Editing a nanobody against an MmcQ/YjbR family protein

The target was a bacterial DNA-binding protein of the MmcQ/YjbR family, possibly just one domain of it.

Target sequence: MKKPIAFSFVLDELFSIHPTVKPMFGCHAIYHGEKIVLITRNKPEHAYDNGVWVATTPEHHDSLKSEFPSLRSINLFGSKETAWQNIPAEADDFEEAVLKACAHICKGDKRIGKIPKAKKRKKS

Starting nanobody: QVQLQESGGGLVQPGGSLRLSCAASGSTDSIDSMGWYRQPPGKQREWVATINTDGEIYYADSVKGRFAISRDNAKNTVYLQMNDLKPEDTAVYYCNADLGFVLSWGQGTQVTVSS

The two are predicted to dock like this:
């Protein structure tokens, strides 16, 4: 059976861009067209990493952190720094920060979103 | 896992040039992009340049026109050609690989620009 989508209110906030959702082992990836923009995670294990993961790259981290002070790297991969940044579920501003991120996505913020390596994965 | 091996750092006079190399090994198919960061003495690490698998290239404003990033796909190696070096370019330079979720970092190579 399908698992519930964590923090599903993001789908309401993204309604205008017609998001699609793909499951990922206990998480859900949210797409705008070909771009993955968010992953939502709310699992009992590694709860530090629960939240809304923002699809971004390292050159955008400083500007995003200035707007989203709670952003942090994802700990469960064993690295101190990750490309994707989490808006943590435990943050005092969690819901407000997630709504702001969704607004940026709806406005086409180029700092958020990755096109998966589908061509390379198809060949493999 | 991706391992990154940097080389090419050193001492150079102002106006000089250096070419940094970063060879990637391991699960290199997972690399979305590679790039360079630097950490000047007593300052936070800062982004310098990025090249993605599609060949798109991005530079920090402070190095545009002086630095050139390039990639040899056959060798899984990226280069940073640094021209017209200035004392403010003095830093430890780090190679970086974006693996989708996680980043892999090299050990760093010292670049010192001094008369």
């Amino acid at each position: 059976m399908k698992k519930p989508i964590a923090f599903s209110f993001v789908l309401d906030e993204l309604f205008s861009i017609h998001p699609t959702v793909k499951p990922m082992f206990g998480c859900h990836a949210i797409y705008h067209g070909e771009k993955i923009v968010l992953i939502t995670r709310n699992k009992p294990e590694h709860a530090y990493d629960n939240g809304v993961w923002v699809a971004t790259t390292p050159e955008h981290h400083d500007s995003l952190k200035s707007e989203f002070p709670s952003l942090r790297s994802i700990n469960l991969f064993g690295s101190k720094e990750t490309a994707w940044q989490n808006i943590p579920a435990e943050a005092d501003d969690f819901e407000e920060a997630v709504l702001k991120a969704c607004a940026h996505i709806c406005k086409g913020d180029k700092r958020i979103g990755k096109i998966p390596k589908a061509k390379k994965r198809k060949k493999s | 896992q991706v391992q990154l091996q940097e080389s090419g750092g050193g001492l150079v006079q102002p106006g000089g040039s250096l070419r940094l190399s970063c060879a990637a090994s391991g699960s290199t198919d997972s690399i979305d992009s590679m790039g360079w960061y630097r950490q000047p003495p007593g300052k936070q690490r800062e982004w310098v340049a990025t090249i993605n698998t599609d060949g798109e290239i991005y530079y920090a404003d402070s190095v545009k026109g002086r630095f050139a990033i390039s990639r040899d796909n056959a060798k899984n190696t990226v280069y940073l050609q640094m021209n017209d070096l200035k004392p403010e370019d003095t830093a430890v330079y780090y190679c970086n690989a974006d693996l989708g979720f996680v980043l892999s970092w090299g050990q760093g190579t010292q670049v010192t620009v001094s008369s």

Numbering runs sequentially along each chain, without an antibody scheme. The target's site spanned a helix from Pro58 to Asp62, strand residues Ile36, Ile39 and Trp53, and loops including Phe77 to Trp84 and Lys114 to Lys117. The starting binder met it with CDR3 and several framework residues. All structures and effects of edits described here came from computational prediction, and none was measured.

1. G100W, in CDR3, was predicted to weaken binding. The binder's Gly100 had made backbone hydrogen bonds to the target's Trp84 and Lys114. With tryptophan there, the model could not place the binder confidently, so no new contacts were available to explain the result.

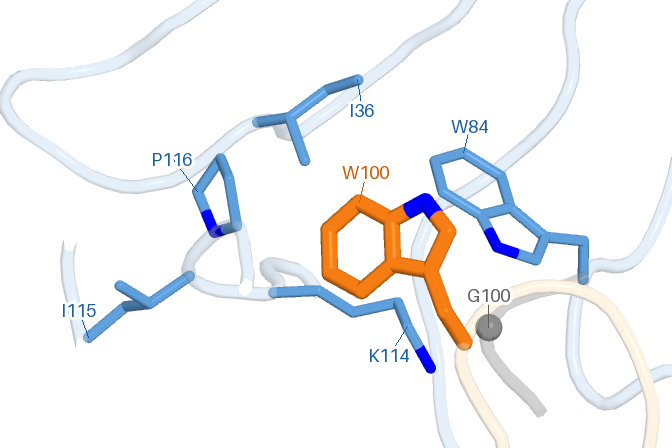
G100W near target Ile36, Trp84 and Lys114, with the old residue gray, the new one orange and target residues blue. Throughout, dashed lines are the polar contacts of just the one model drawn; a bond that most other predictions lack is treated as absent in the text.

2. With V102I in CDR3, engagement with the target looked likely to be preserved. Valine had packed against the target's Phe77, and isoleucine also reached Lys80, while the binder's Trp105 lost its packing on Glu81. The extra methyl group apparently bought nothing overall, so valine stayed.

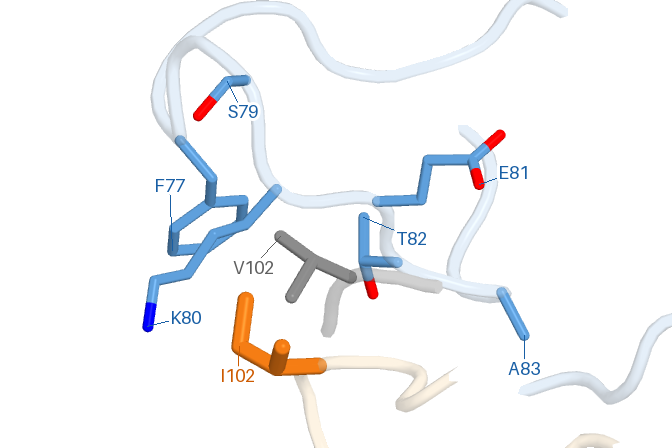
V102I beside target Phe77 and Lys80.

3. The L103A variant, modelled with the target, seemed a weaker binder and had no reliable pose. This CDR3 leucine had rested against the target's Glu81 and Thr82. Alanine was probably too short to cover that stretch of loop.

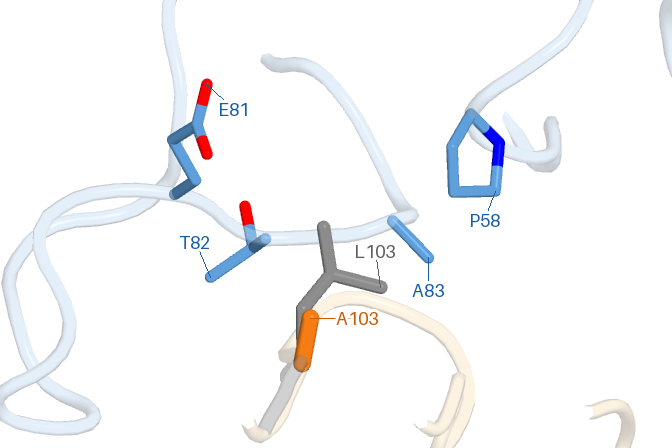
L103A laid onto the earlier pose, near target Glu81 and Thr82.

4. F101S came out as a predicted downgrade. Phe101, in the binder's CDR3, had packed against the target's Ile39, Phe77 and Trp84, a distinctly hydrophobic group. The serine variant's placement was uncertain, plausibly because a small hydroxyl side chain could not replace the ring's nonpolar surface.

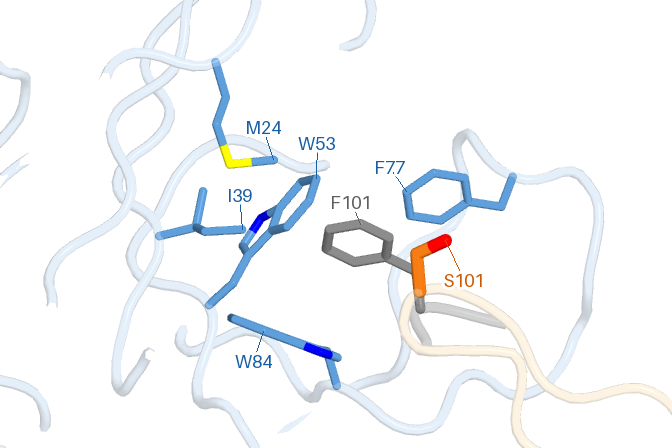
F101S laid onto the earlier pose, among target Ile39, Phe77 and Trp84.

5. I31L in CDR1 together with F101P was likely detrimental to binding, relative to the running best. The binder's Ile31 had only grazed the target's Lys117, whereas Phe101 had occupied the hydrophobic patch. No dependable pose emerged. Losing the ring was the natural suspect, but the edits were not tested separately.

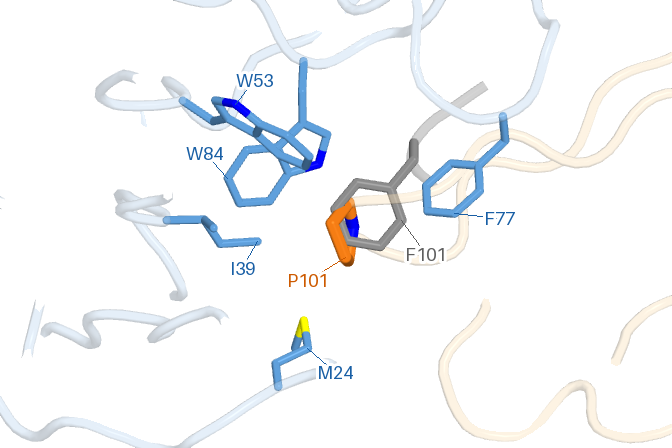
F101P with target Ile39, Phe77 and Trp84.

6. Given F101K, the model expected diminished binding and did not settle on a pose. Lysine has a long aliphatic stem, but standing in for phenylalanine against the target's Ile39, Phe77 and Trp84 would presumably have put a charge in greasy surroundings.

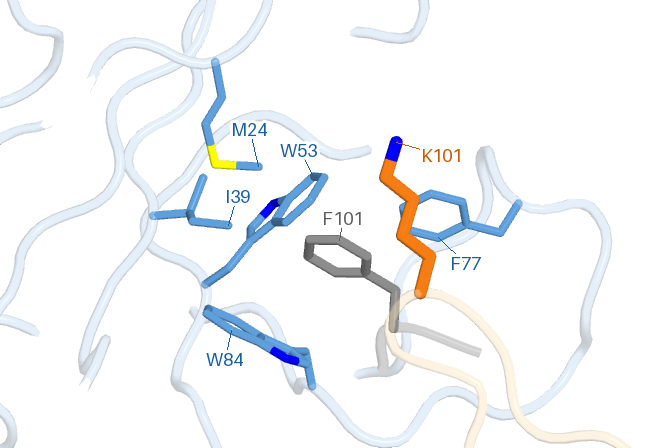
F101K laid onto the earlier pose, near target Ile39, Phe77 and Trp84.

7. L103S was predicted to weaken binding, again leaving the binder's position unclear. Serine, like alanine, removed most of the side chain that had lain against the target's Glu81 and Thr82. Its hydroxyl seemingly offered no substitute for leucine's bulk.

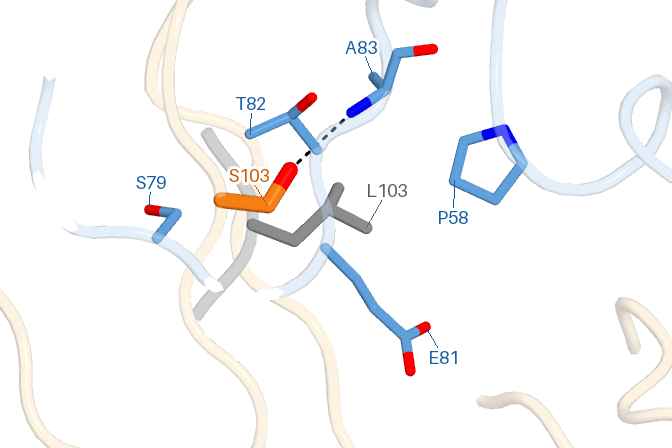
L103S near target Glu81 and Thr82.

8. With Y58K in CDR2, engagement looked likely to be enhanced, and this became the running best. Tyrosine had brushed the target's Glu59, and lysine lightly touched both Glu59 and His60. The binder's framework Tyr37 also gained a hydrogen bond to the Glu59 backbone. A positive charge near that glutamate may have helped, although the direct contact was slight.

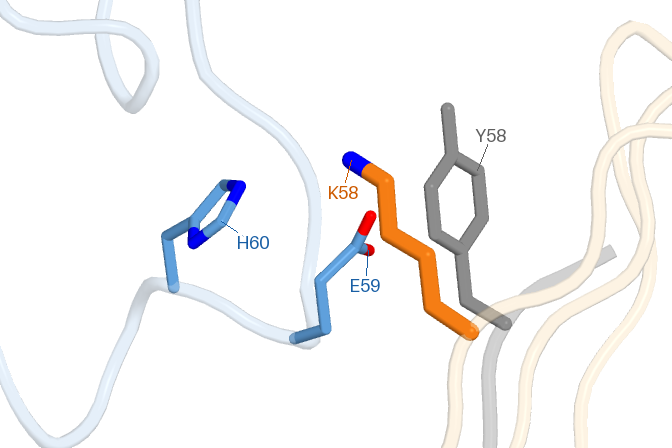
Y58K beside target Glu59 and His60.

9. The D98G variant appeared to be a much weaker binder in the model, with no trustworthy pose. Asp98 in CDR3 had formed a salt bridge with the target's Lys114. Glycine removed that charge pair and may also have loosened the loop.

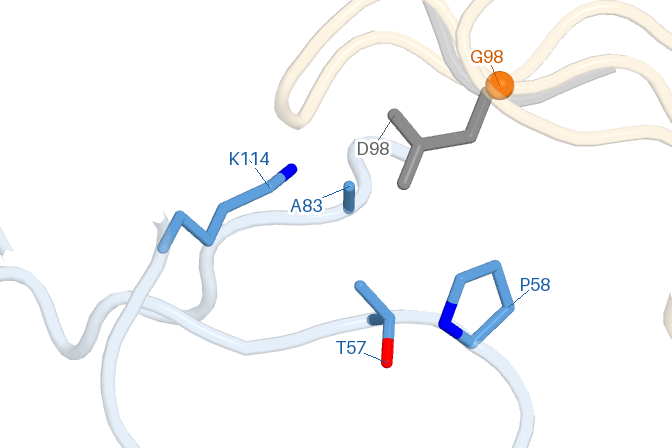
D98G laid onto the earlier pose, near target Pro58 and Lys114.

10. F101H amounted to a large predicted downgrade. In the running best, the binder's Phe101 packed against the target's Ile39, Trp53, Phe77 and Trp84, with a backbone-to-backbone hydrogen bond to Ala83. The histidine variant could not be placed with confidence, suggesting that a smaller, more polar ring was inadequate.

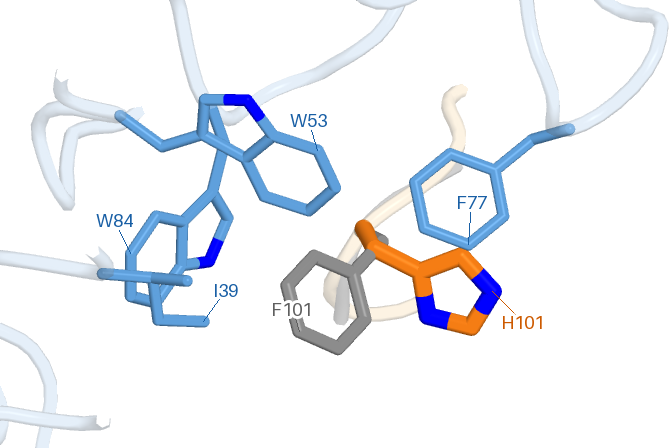
F101H laid onto the earlier pose, among target Ile39, Trp53, Phe77 and Trp84.

11. T53S in CDR2 was likely neutral for binding, relative to the running best. Neither threonine nor serine kept a steady contact with the target, so dropping a methyl group had little to disturb. Threonine was retained.

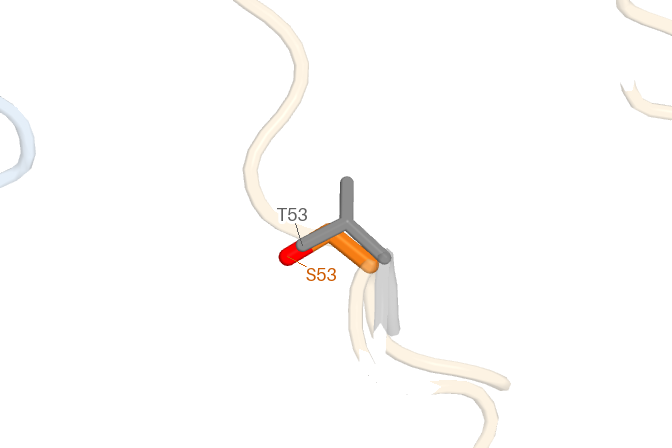
T53S, with no target residue close enough to draw.

12. Given G100W, now on top of Y58K, the model expected greatly improved binding, and the edit was carried forward. Glycine had offered just a backbone hydrogen bond to the target's Lys114. Tryptophan kept it, added another to Trp84, and packed against Ile36, Trp84, Lys114, Ile115 and Pro116, surfaces well suited to a broad indole ring. The binder's Thr50 also gained packing on the target's Glu59. The same edit had fared worse in variant 1, so perhaps Lys58 steadied a pose in which the ring could be used.

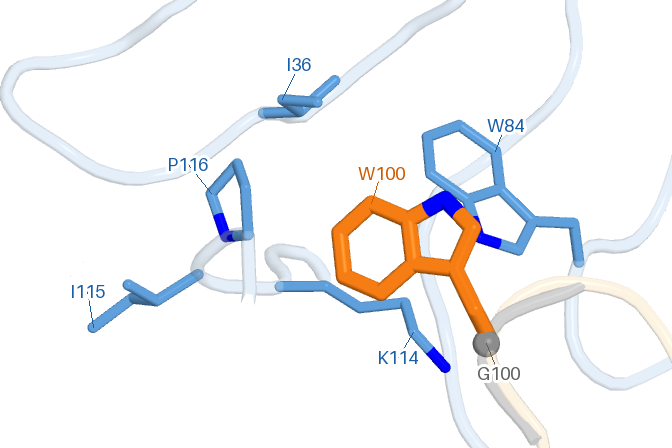
G100W among target Ile36, Trp84, Lys114, Ile115 and Pro116.

13. M34T in CDR1 plus D54G in CDR2 was predicted to strengthen binding, and both joined the running best. Binder position 34 had no steady target contact before or after, and Gly54 lost the aspartate's faint touch on the target's Lys120. The contacts did not explain the gain, and neither edit could be credited alone.

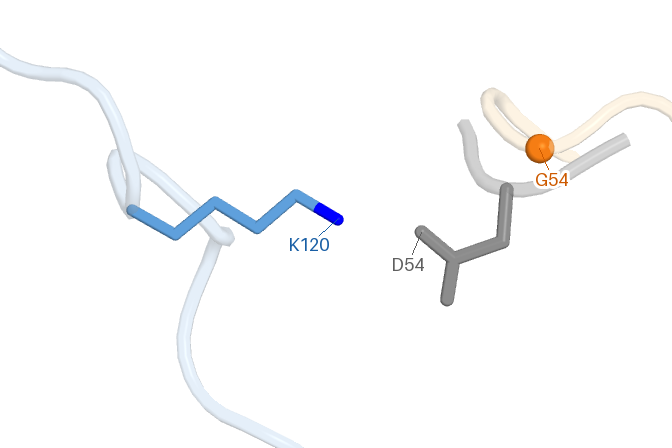
D54G near target Lys120.

14. With N96S and F101G, both in CDR3, engagement looked likely to be severely impaired, and no convincing pose remained. The binder's Asn96 had only skimmed the target's Pro58, while Phe101 had packed against Ile39, Trp53, Phe77 and Trp84. Emptying that patch fitted the earlier results, though N96S may have contributed.

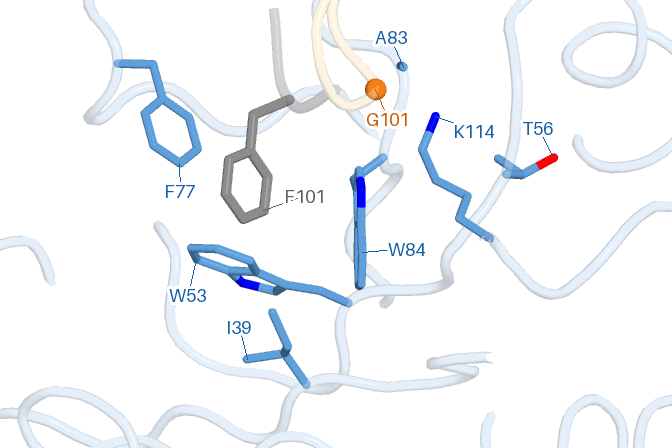
F101G laid onto the earlier pose, near target Ile39, Trp53, Phe77 and Trp84.

15. The W100F variant, modelled in the complex, seemed a far weaker binder. Phenylalanine still packed against the target's Ile36, Trp84, Lys114 and Pro116, but lost Ile115 and the backbone hydrogen bond to Lys114. The binder's Phe101 left Trp53 and picked up the target's Met24 and Thr82, while hydrogen bonds from binder Ile31 to Lys117 and binder Tyr37 to Glu59 disappeared. The smaller ring apparently let the whole interface shift.

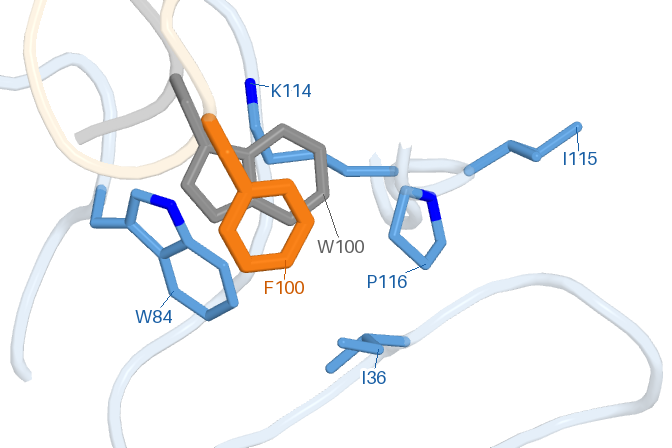
W100F among target Ile36, Trp84, Lys114, Ile115 and Pro116.

16. W100S with V102I was a steep predicted downgrade, with no clear pose. Serine gave up the indole that had spanned the target's Ile36, Trp84 and Lys114 to Pro116, and isoleucine replaced a valine touching Phe77 and Ser79. V102I alone had been neutral in an earlier background, which made W100S the likelier cause.

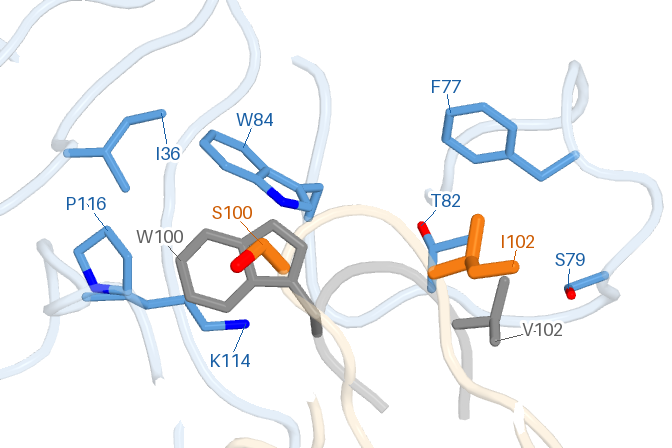
W100S and V102I laid out near target Ile36, Phe77, Trp84 and Lys114.

17. I31P with D98E was likely very detrimental to binding, relative to the running best. Proline, which lacks a backbone NH, lost Ile31's hydrogen bond to the target's Lys117. The binder's Asp29 lost its bond there too, although Ser30 and Asp32 picked up contacts with that lysine. Glu98 kept the salt bridge to the target's Lys114 but packed on Ala83 instead of Pro58, and the binder's Trp100 lost its packing on Ile36 and its hydrogen bond to Trp84. Either edit could have driven the rearrangement.

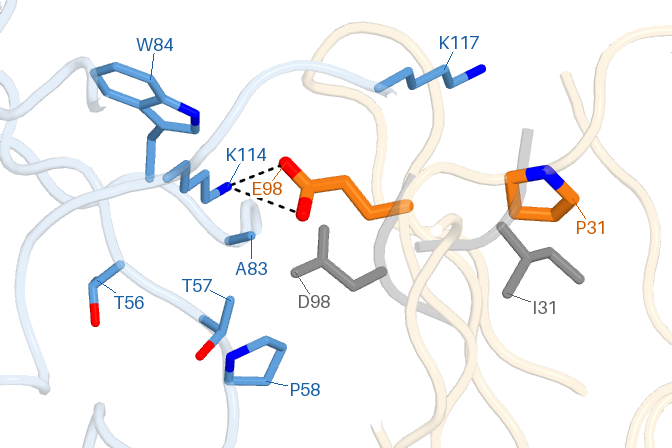
D98E and I31P with target Pro58, Ala83, Lys114 and Lys117.

18. Given D32G in CDR1, the model expected sharply diminished binding. Aspartate had made only glancing contact with the target's Lys117, and glycine made no steady contact. Yet hydrogen bonds from the binder's Ile31, Tyr37 and Phe101 to the target's Lys117, Glu59 and Ala83, respectively, vanished. New contacts from binder Phe101 to Thr82 and binder Val102 to Lys80 evidently did not compensate. Asp32 may have held CDR1 in shape or complemented the nearby lysines.

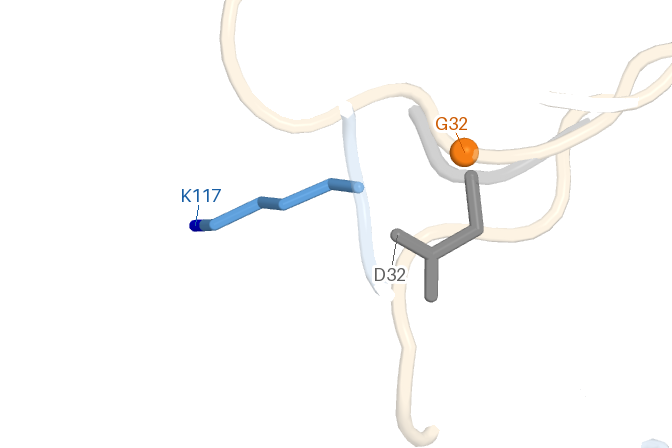
D32G near target Lys117, with the old binder laid onto the new pose.

The overall best was variant 13, carrying M34T, D54G, Y58K and G100W. It had a confidently modelled interface and was predicted to bind far better than the start.

Final sequence: QVQLQESGGGLVQPGGSLRLSCAASGSTDSIDSTGWYRQPPGKQREWVATINTGGEIKYADSVKGRFAISRDNAKNTVYLQMNDLKPEDTAVYYCNADLWFVLSWGQGTQVTVSS

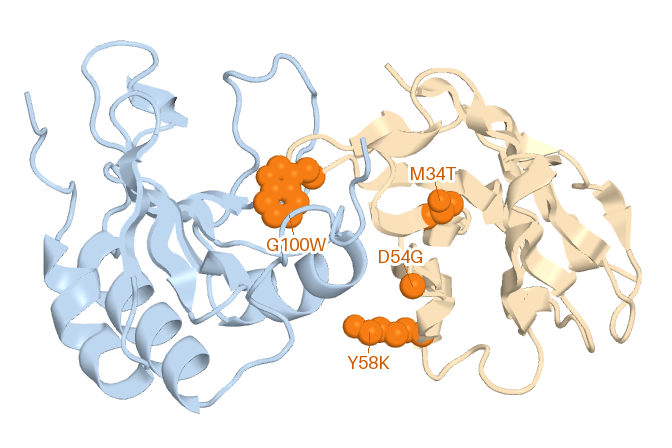
The final complex, with the target pale blue, the binder pale orange and side chains that differ from the start as orange spheres.

For this target, the predictions favored large hydrophobic side chains in CDR3. The binder's Phe101 covered the target's Ile39, Trp53, Phe77 and Trp84, and Leu103 lay against Pro58 and Glu81 to Ala83. Tryptophan at binder position 100 reached Ile36, Trp84 and Lys114 to Pro116, though it was favored only once Lys58 was present. Position 102 tolerated valine or isoleucine in the starting background.

Around that core, the predictions favored complementary charges. In the final model, binder Asp98 paired with target Lys114, binder Lys58 with target Glu59, and binder Arg45 with target Glu81. Framework Tyr37, Trp47 and Trp105 added contacts but were never varied, and the CDR1 backbone held the target's Lys117. The model disfavored small, polar or charged replacements at 101, shrinking Trp100 or Leu103, and glycine in place of Asp98 or Asp32. Keeping the Lys114 salt bridge was not enough when I31P and D98E came together.